User: What surface does this 72-residue minibinder cover on its target, histidine-containing phosphotransfer protein 1-like isoform X1 from Erigeron canadensis?

Target: MDVSQLERQCRDYARCLYDEGDIDEQFIQLQKLQDESNPSFVFEVISLFFEDTEKLLYNLTSALHQENVDYKQVDAHVHQLKGSSSSIGALKLKNLCIVFRNYCGEKNREGCLECLQQAKRECILIRSKLEVLFNKKRRINGWDPSSPMYCLVPGAHTGTPHRTHAR

Starting binder: QHGKRMRELFEKIARKVKDRLKERREKEEDEEEEDDEEEDDEEKELKEAILELLEWLKNLLEKYRKRRRRED

The predicted pose of the binder on its target:
Amino acid sequence: MDVSQLERQCRDYARCLYDEGDIDEQFIQLQKLQDESNPSFVFEVISLFFEDTEKLLYNLTSALHQENVDYKQVDAHVHQLKGSSSSIGALKLKNLCIVFRNYCGEKNREGCLECLQQAKRECILIRSKLEVLFNKKRRINGWDPSSPMYCLVPGAHTGTPHRTHAR
Amino acid sequence: QHGKRMRELFEKIARKVKDRLKERREKEEDEEEEDDEEEDDEEKELKEAILELLEWLKNLLEKYRKRRRRED
Repeated sequence: MDVSQLERQCRDYARCLYDEGDIDEQFIQLQKLQDESNPSFVFEVISLFFEDTEKLLYNLTSALHQENVDYKQVDAHVHQLKGSSSSIGALKLKNLCIVFRNYCGEKNREGCLECLQQAKRECILIRSKLEVLFNKKRRINGWDPSSPMYCLVPGAHTGTPHRTHAR
Repeated sequence: QHGKRMRELFEKIARKVKDRLKERREKEEDEEEEDDEEEDDEEKELKEAILELLEWLKNLLEKYRKRRRRED
């Protein structure tokens, strides 16, 4: 498969993610900042996003399991998660944060816990989808078969590539 | 070394903004007036996207600095 075919596959996959609402125009703008001088730029930004998001989700879990929930604290964490999601174009997570903040305003613990579970699931889903995208781009950029595949999971089992691709 | 990674990424973005503005100045000398509104909207979207990204990275750097002060 030549470079032109791989580039079309990459664009088609990204378009599917856009049409499905997984990413928005902000992600498209993020891709425009990557060039030959920074071939890993988008991957680096997205890696920081997932590292930050893991901390935010941990803090949200801790805050919502307090005997007396401090909804101002929860709302602050959700606001940060909304900002992070918006900045990388993670549209479903951004929209979920809007609903999550409404539950914070109502001091609705059950609604907040439901949104937290949905946020954790969406993070897993979008991470997997973006890993597929990055591995398609890796093939375009002269992929070295001895190089490990892109993996966005913090603390994942990185010793053997086969463990991260169990289907 | 999160702070180093974030600072390096911030600098990469800032350099791209500078390069983008230089390319726009050169392009404005050659372009017809008829297409200005459509290109202005695309440029506005790109600038807004970059500013949003820079604000987010700035906030991450601030969070990292606050965590270090508490660890001493």

Model: It covers a mostly helical face, where hydrophobic target residues L30, L33, F41, V45, L48 and F49 lie among polar and charged ones. The binder lays two helices across it, the first carrying R5, L9 and K16, the second E52, W56 and L60. All structures and outcomes here are computed, and none is measured. Each step is compared with the incumbent, the best design so far.

User: What happens with H2M, E52I and W56L on the binder?

Model: The variant scores far below the starting design. Before, H2 hydrogen-bonds to target E51, E52 to target S86 and S87, and W56 rests against target V45, L48, F49, S84, S87 and I88. Losing polar groups and a broad ring could both hurt, but no reliable pose emerges to separate them.

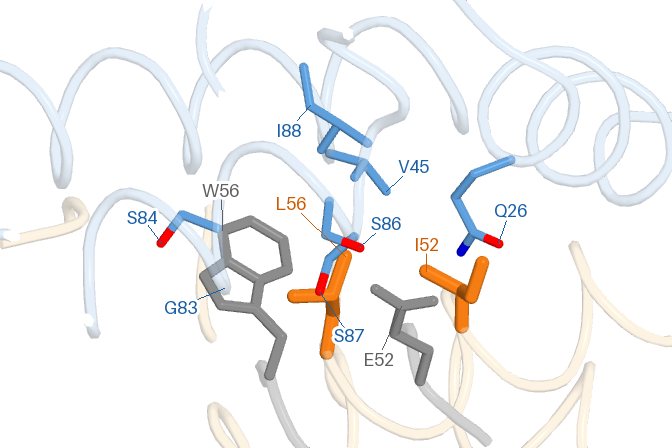
W56L and E52I overlaid on the earlier pose near target V45, S86 and S87, with old side chains gray, new ones orange and target residues blue. Only one of the repeated predictions is pictured each time, with dashes for its possible hydrogen bonds; the description keeps to bonds found in a majority of the models.

User: And W56F with L60K?

Model: This pair is predicted to be damaging. It shrinks the ring at 56 and puts a charge where L60 leans on target D52. Lysine might seem to suit that acid, but the placement is too uncertain to show a salt bridge or blame either edit.

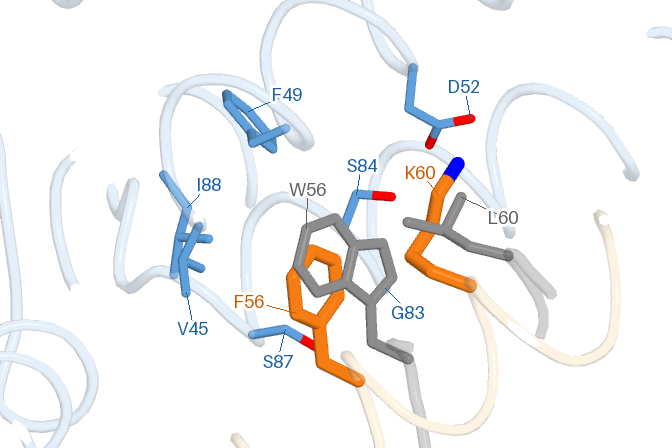
W56F and L60K overlaid on the earlier pose, near target F49, D52 and I88.

User: What does K12I do?

Model: It scores above the incumbent and takes its place. Lysine touches target N38 and forms a salt bridge with target E44. Isoleucine keeps N38 and adds target F41, while binder R5 picks up E44 and target L48. The likely benefit is hydrophobic cover for F41, with the acid still paired.

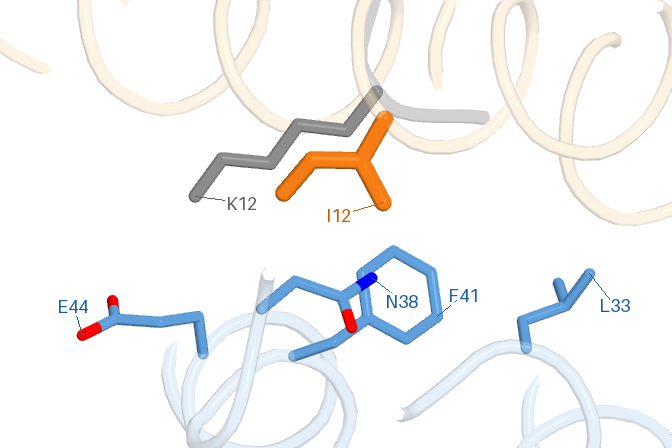
K12I beside target N38, F41 and E44.

User: How about L9F and K16E?

Model: Together they are predicted to be severely damaging. L9 sits against target F41, E44 and V45, where a ring may crowd. K16 touches target L33 and pairs with target D35, which glutamate could repel. Both explanations are guesses, since the variant has no dependable pose.

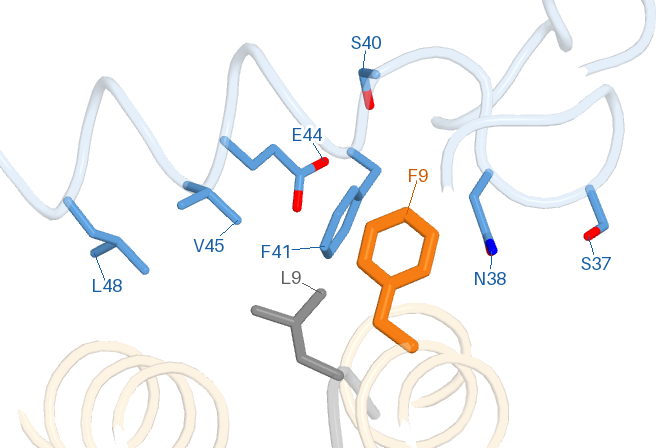
L9F near target F41, E44 and V45.

User: What about L9A, I12W and E43Y?

Model: That combination falls far below the incumbent. It trims one neighbor of target F41 and greatly enlarges another, while binder E43 has no steady target contact to lose. Disrupted packing around F41 is plausible, though the new arrangement is unresolved.

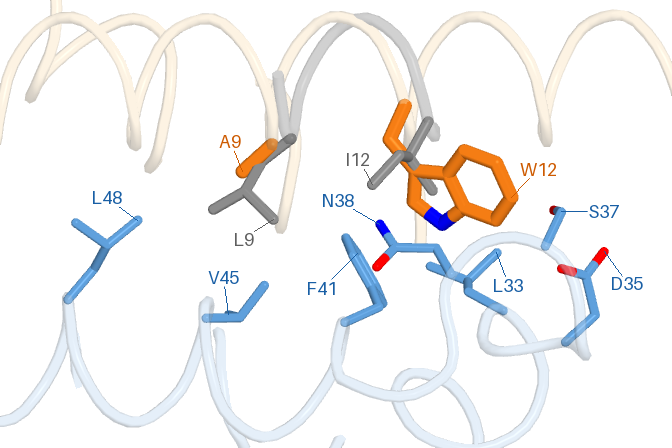
I12W and L9A near target N38, F41 and V45.

User: How do M6L, I12V and A49N fare?

Model: They are predicted to be tolerated, scoring about level, so the incumbent stays. Leucine meets target L48, which M6 only grazes, and valine retains target N38 and F41. N49 keeps the backbone hydrogen bond to target Q26 and the contact with Q29, and also leans on Q26. However, binder I50 loses target L33, and binder E52 loses its hydrogen bond to the target S87 backbone. Gains and losses may cancel.

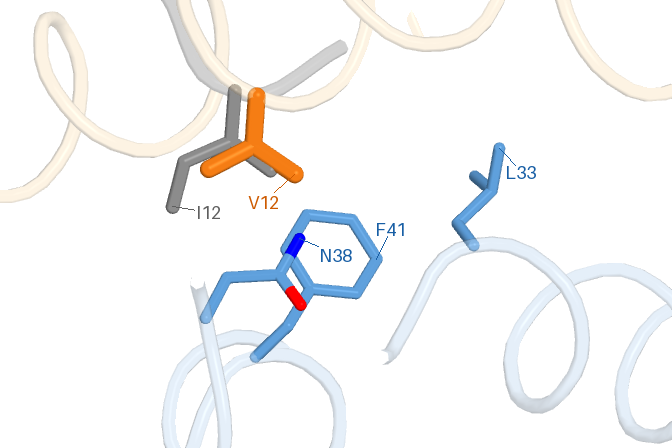
I12V beside target L33, N38 and F41.

User: What if E52Q is the only edit?

Model: The score is essentially unchanged, and the edit is not kept. Glutamine still hydrogen-bonds to target S86 and touches S87, trading a bond with the S87 backbone for a backbone bond with S86. These serines apparently accept a neutral polar partner.

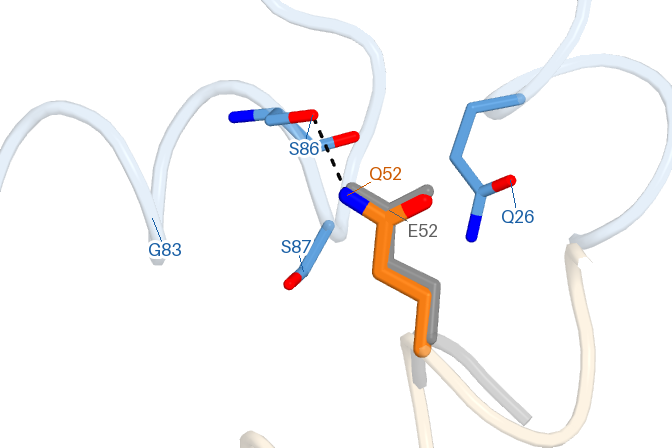
E52Q beside target S86 and S87.

User: And L9A with W56F?

Model: The prediction is heavily damaging. Both edits remove hydrophobic bulk, one beside target F41 and V45, the other beside target L48, F49 and I88. That may weaken the hold of both helices at once, but there is no trustworthy pose to confirm it.

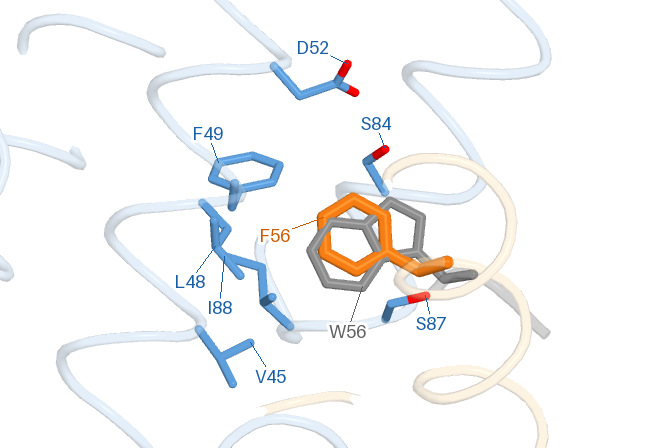
W56F near target L48, F49 and I88.

User: What comes of E45Y, L60R and R67W?

Model: This set scores far below the incumbent. It removes like-charge pairings, binder E45 near target E25 and binder R67 near target K55, yet introduces large aromatics and replaces the leucine against target D52 with arginine. With the binder's position unsettled, the cause stays open.

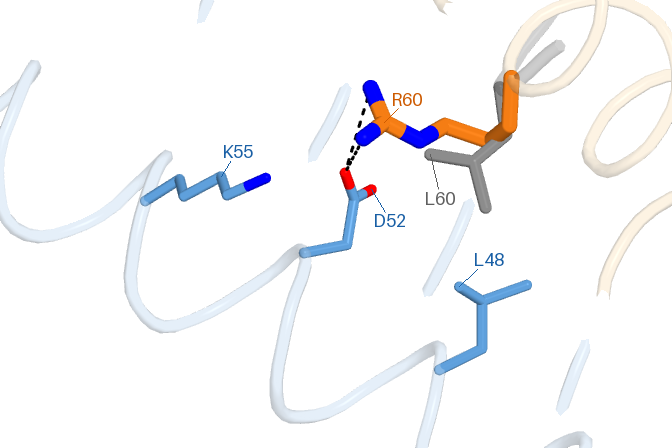
L60R near target L48, D52 and K55.

User: What does R5N do alone?

Model: It is predicted to be very damaging. Arginine bridges target E44 and E51 and lies along L48. Asparagine is short and neutral, and no convincing pose remains, suggesting that reach, positive charge or both matter here.

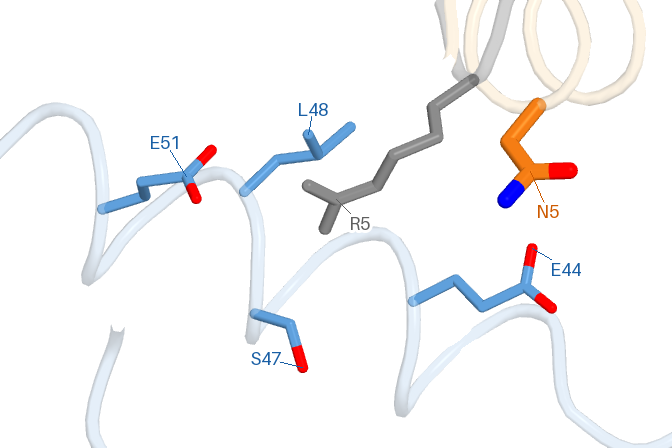
R5N near target E44, L48 and E51.

User: And L60M?

Model: It scores below the incumbent. Methionine keeps leucine's contact with target D52 and adds target L48, but binder R5 loses L48. The longer side chain may disturb its neighbors, so an added contact need not be a gain.

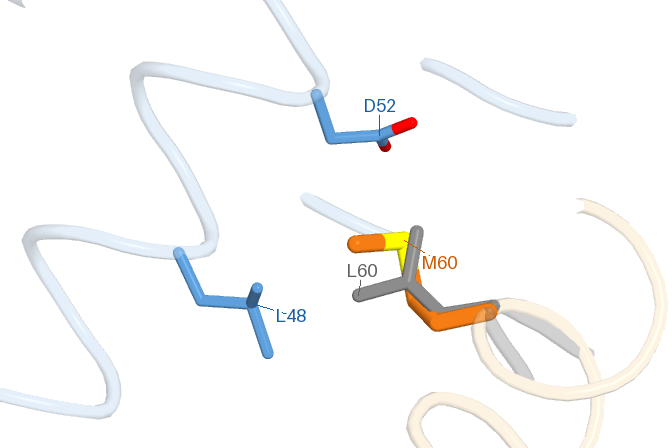
L60M beside target L48 and D52.

User: What about L54I with R67E?

Model: The pair is predicted to be strongly advantageous and becomes the incumbent. R67 places a positive charge near target K55, whereas E67 forms a salt bridge with it. Position 54 has no steady target contact either way, and binder W56 loses target V45. Turning repulsion into attraction is the likeliest explanation, though neither edit is tested alone.

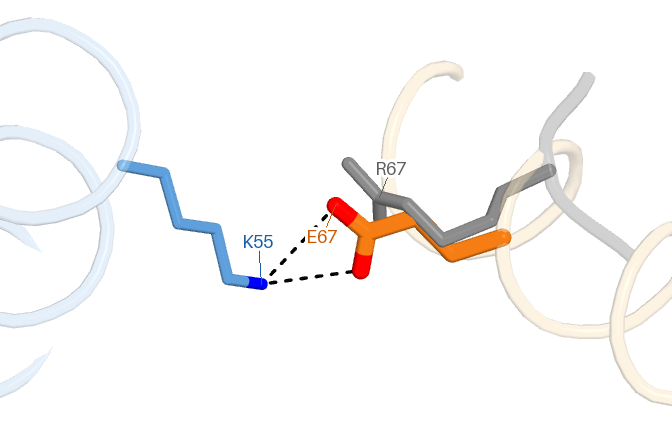
R67E beside target K55.

User: How do K4E, M6I and E52Q turn out?

Model: They score above the incumbent, and all three carry forward. Position 4 makes no steady target contact, and I6 only brushes target L48, where M6 now rests. Q52 keeps the hydrogen bond to target S86 and touches S87, without the bond to its backbone. Binder L53 gains target F41, which may help, but no single edit can be credited.

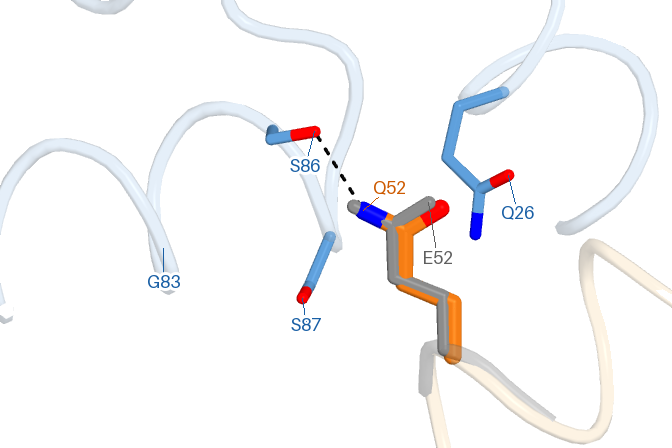
E52Q near target Q26, S86 and S87.

User: What happens with R25K and W56F?

Model: This pairing is predicted to be tolerated, with no real gain, and is not adopted. Position 25 has no steady target contact before or after. Phenylalanine keeps target F49, S84 and S87 but gives up L48 and I88, while binder L53 gains target V45. The smaller ring can evidently serve in this background, so it may not explain the earlier losses by itself.

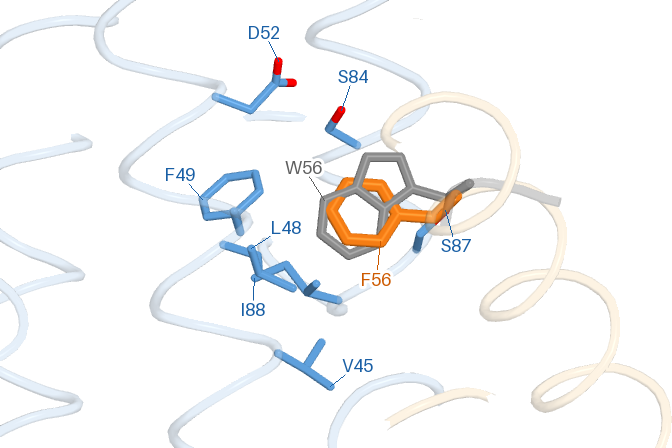
W56F among target F49, S84 and S87.

User: And L9Y with E45M?

Model: The result is far below the incumbent. Tyrosine hydrogen-bonds to target E44 and touches L48, but abandons leucine's contacts with target F41 and V45. Binder R5 also loses L48, and binder L53 loses F41. M45 lies against target E25, removing a like-charge pairing. Poorer hydrophobic packing probably outweighs that relief, although the edits are not separated.

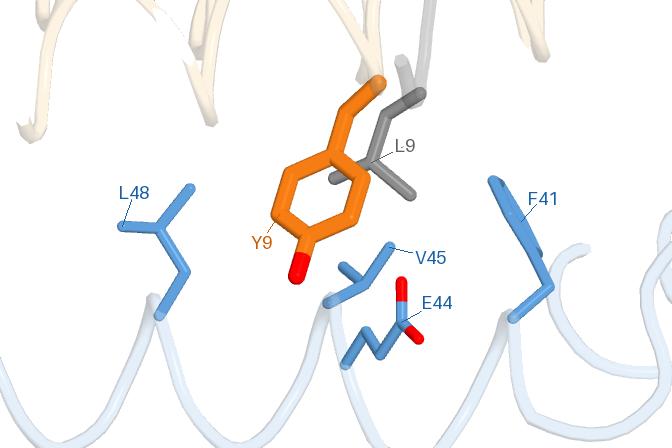
L9Y near target F41, E44, V45 and L48.

User: What does L9A do by itself?

Model: It is predicted to be damaging. Alanine scarcely reaches target F41 and loses target E44 and V45. Binder W56 regains V45, but binder L53 loses F41. The methyl group seems too small to fill leucine's space.

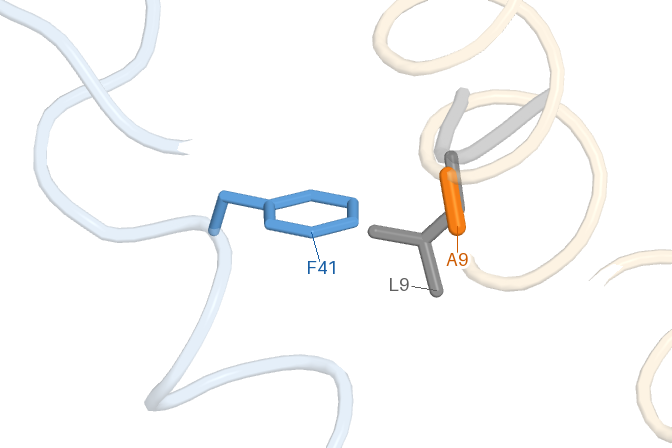
L9A beside target F41, with the old binder overlaid on the new pose.

User: Which design comes out best, and what does this target want?

Model: The best carries K4E, M6I, K12I, E52Q, L54I and R67E. It scores far above the start and has a confidently predicted interface.

Final binder: QHGERIRELFEIIARKVKDRLKERREKEEDEEEEDDEEEDDEEKELKEAILQLIEWLKNLLEKYRKERRRED

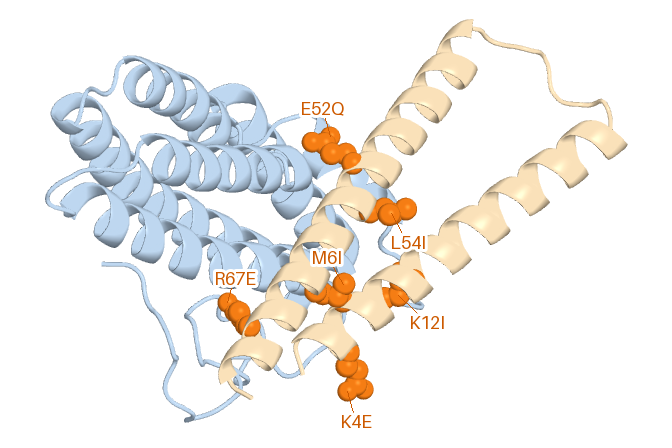
The final complex, with the target pale blue, the binder pale orange and side chains that differ from the start as orange spheres.

The predictions favor aliphatic side chains around target F41: leucine at binder position 9 and isoleucine, or perhaps valine, at 12, supported by I13 and L53. Position 56 suits an aromatic against target F49, with tryptophan retained and phenylalanine tolerated in one setting. Leucine is preferred at 60, and glutamine or glutamate at 52 serves target S86.

Around that core, they favor complementary charges: binder R5 between target E44 and E51, and binder E67 against target K55. Binder K16 and K63 also pair with target D35 and D52, though neither is tested alone.

The predictions argue against shortening R5 to asparagine, alanine at 9 and methionine at 60. Aromatics at 9 and positive charges at 60 also look unfavorable, with less certainty because they appear only alongside other edits.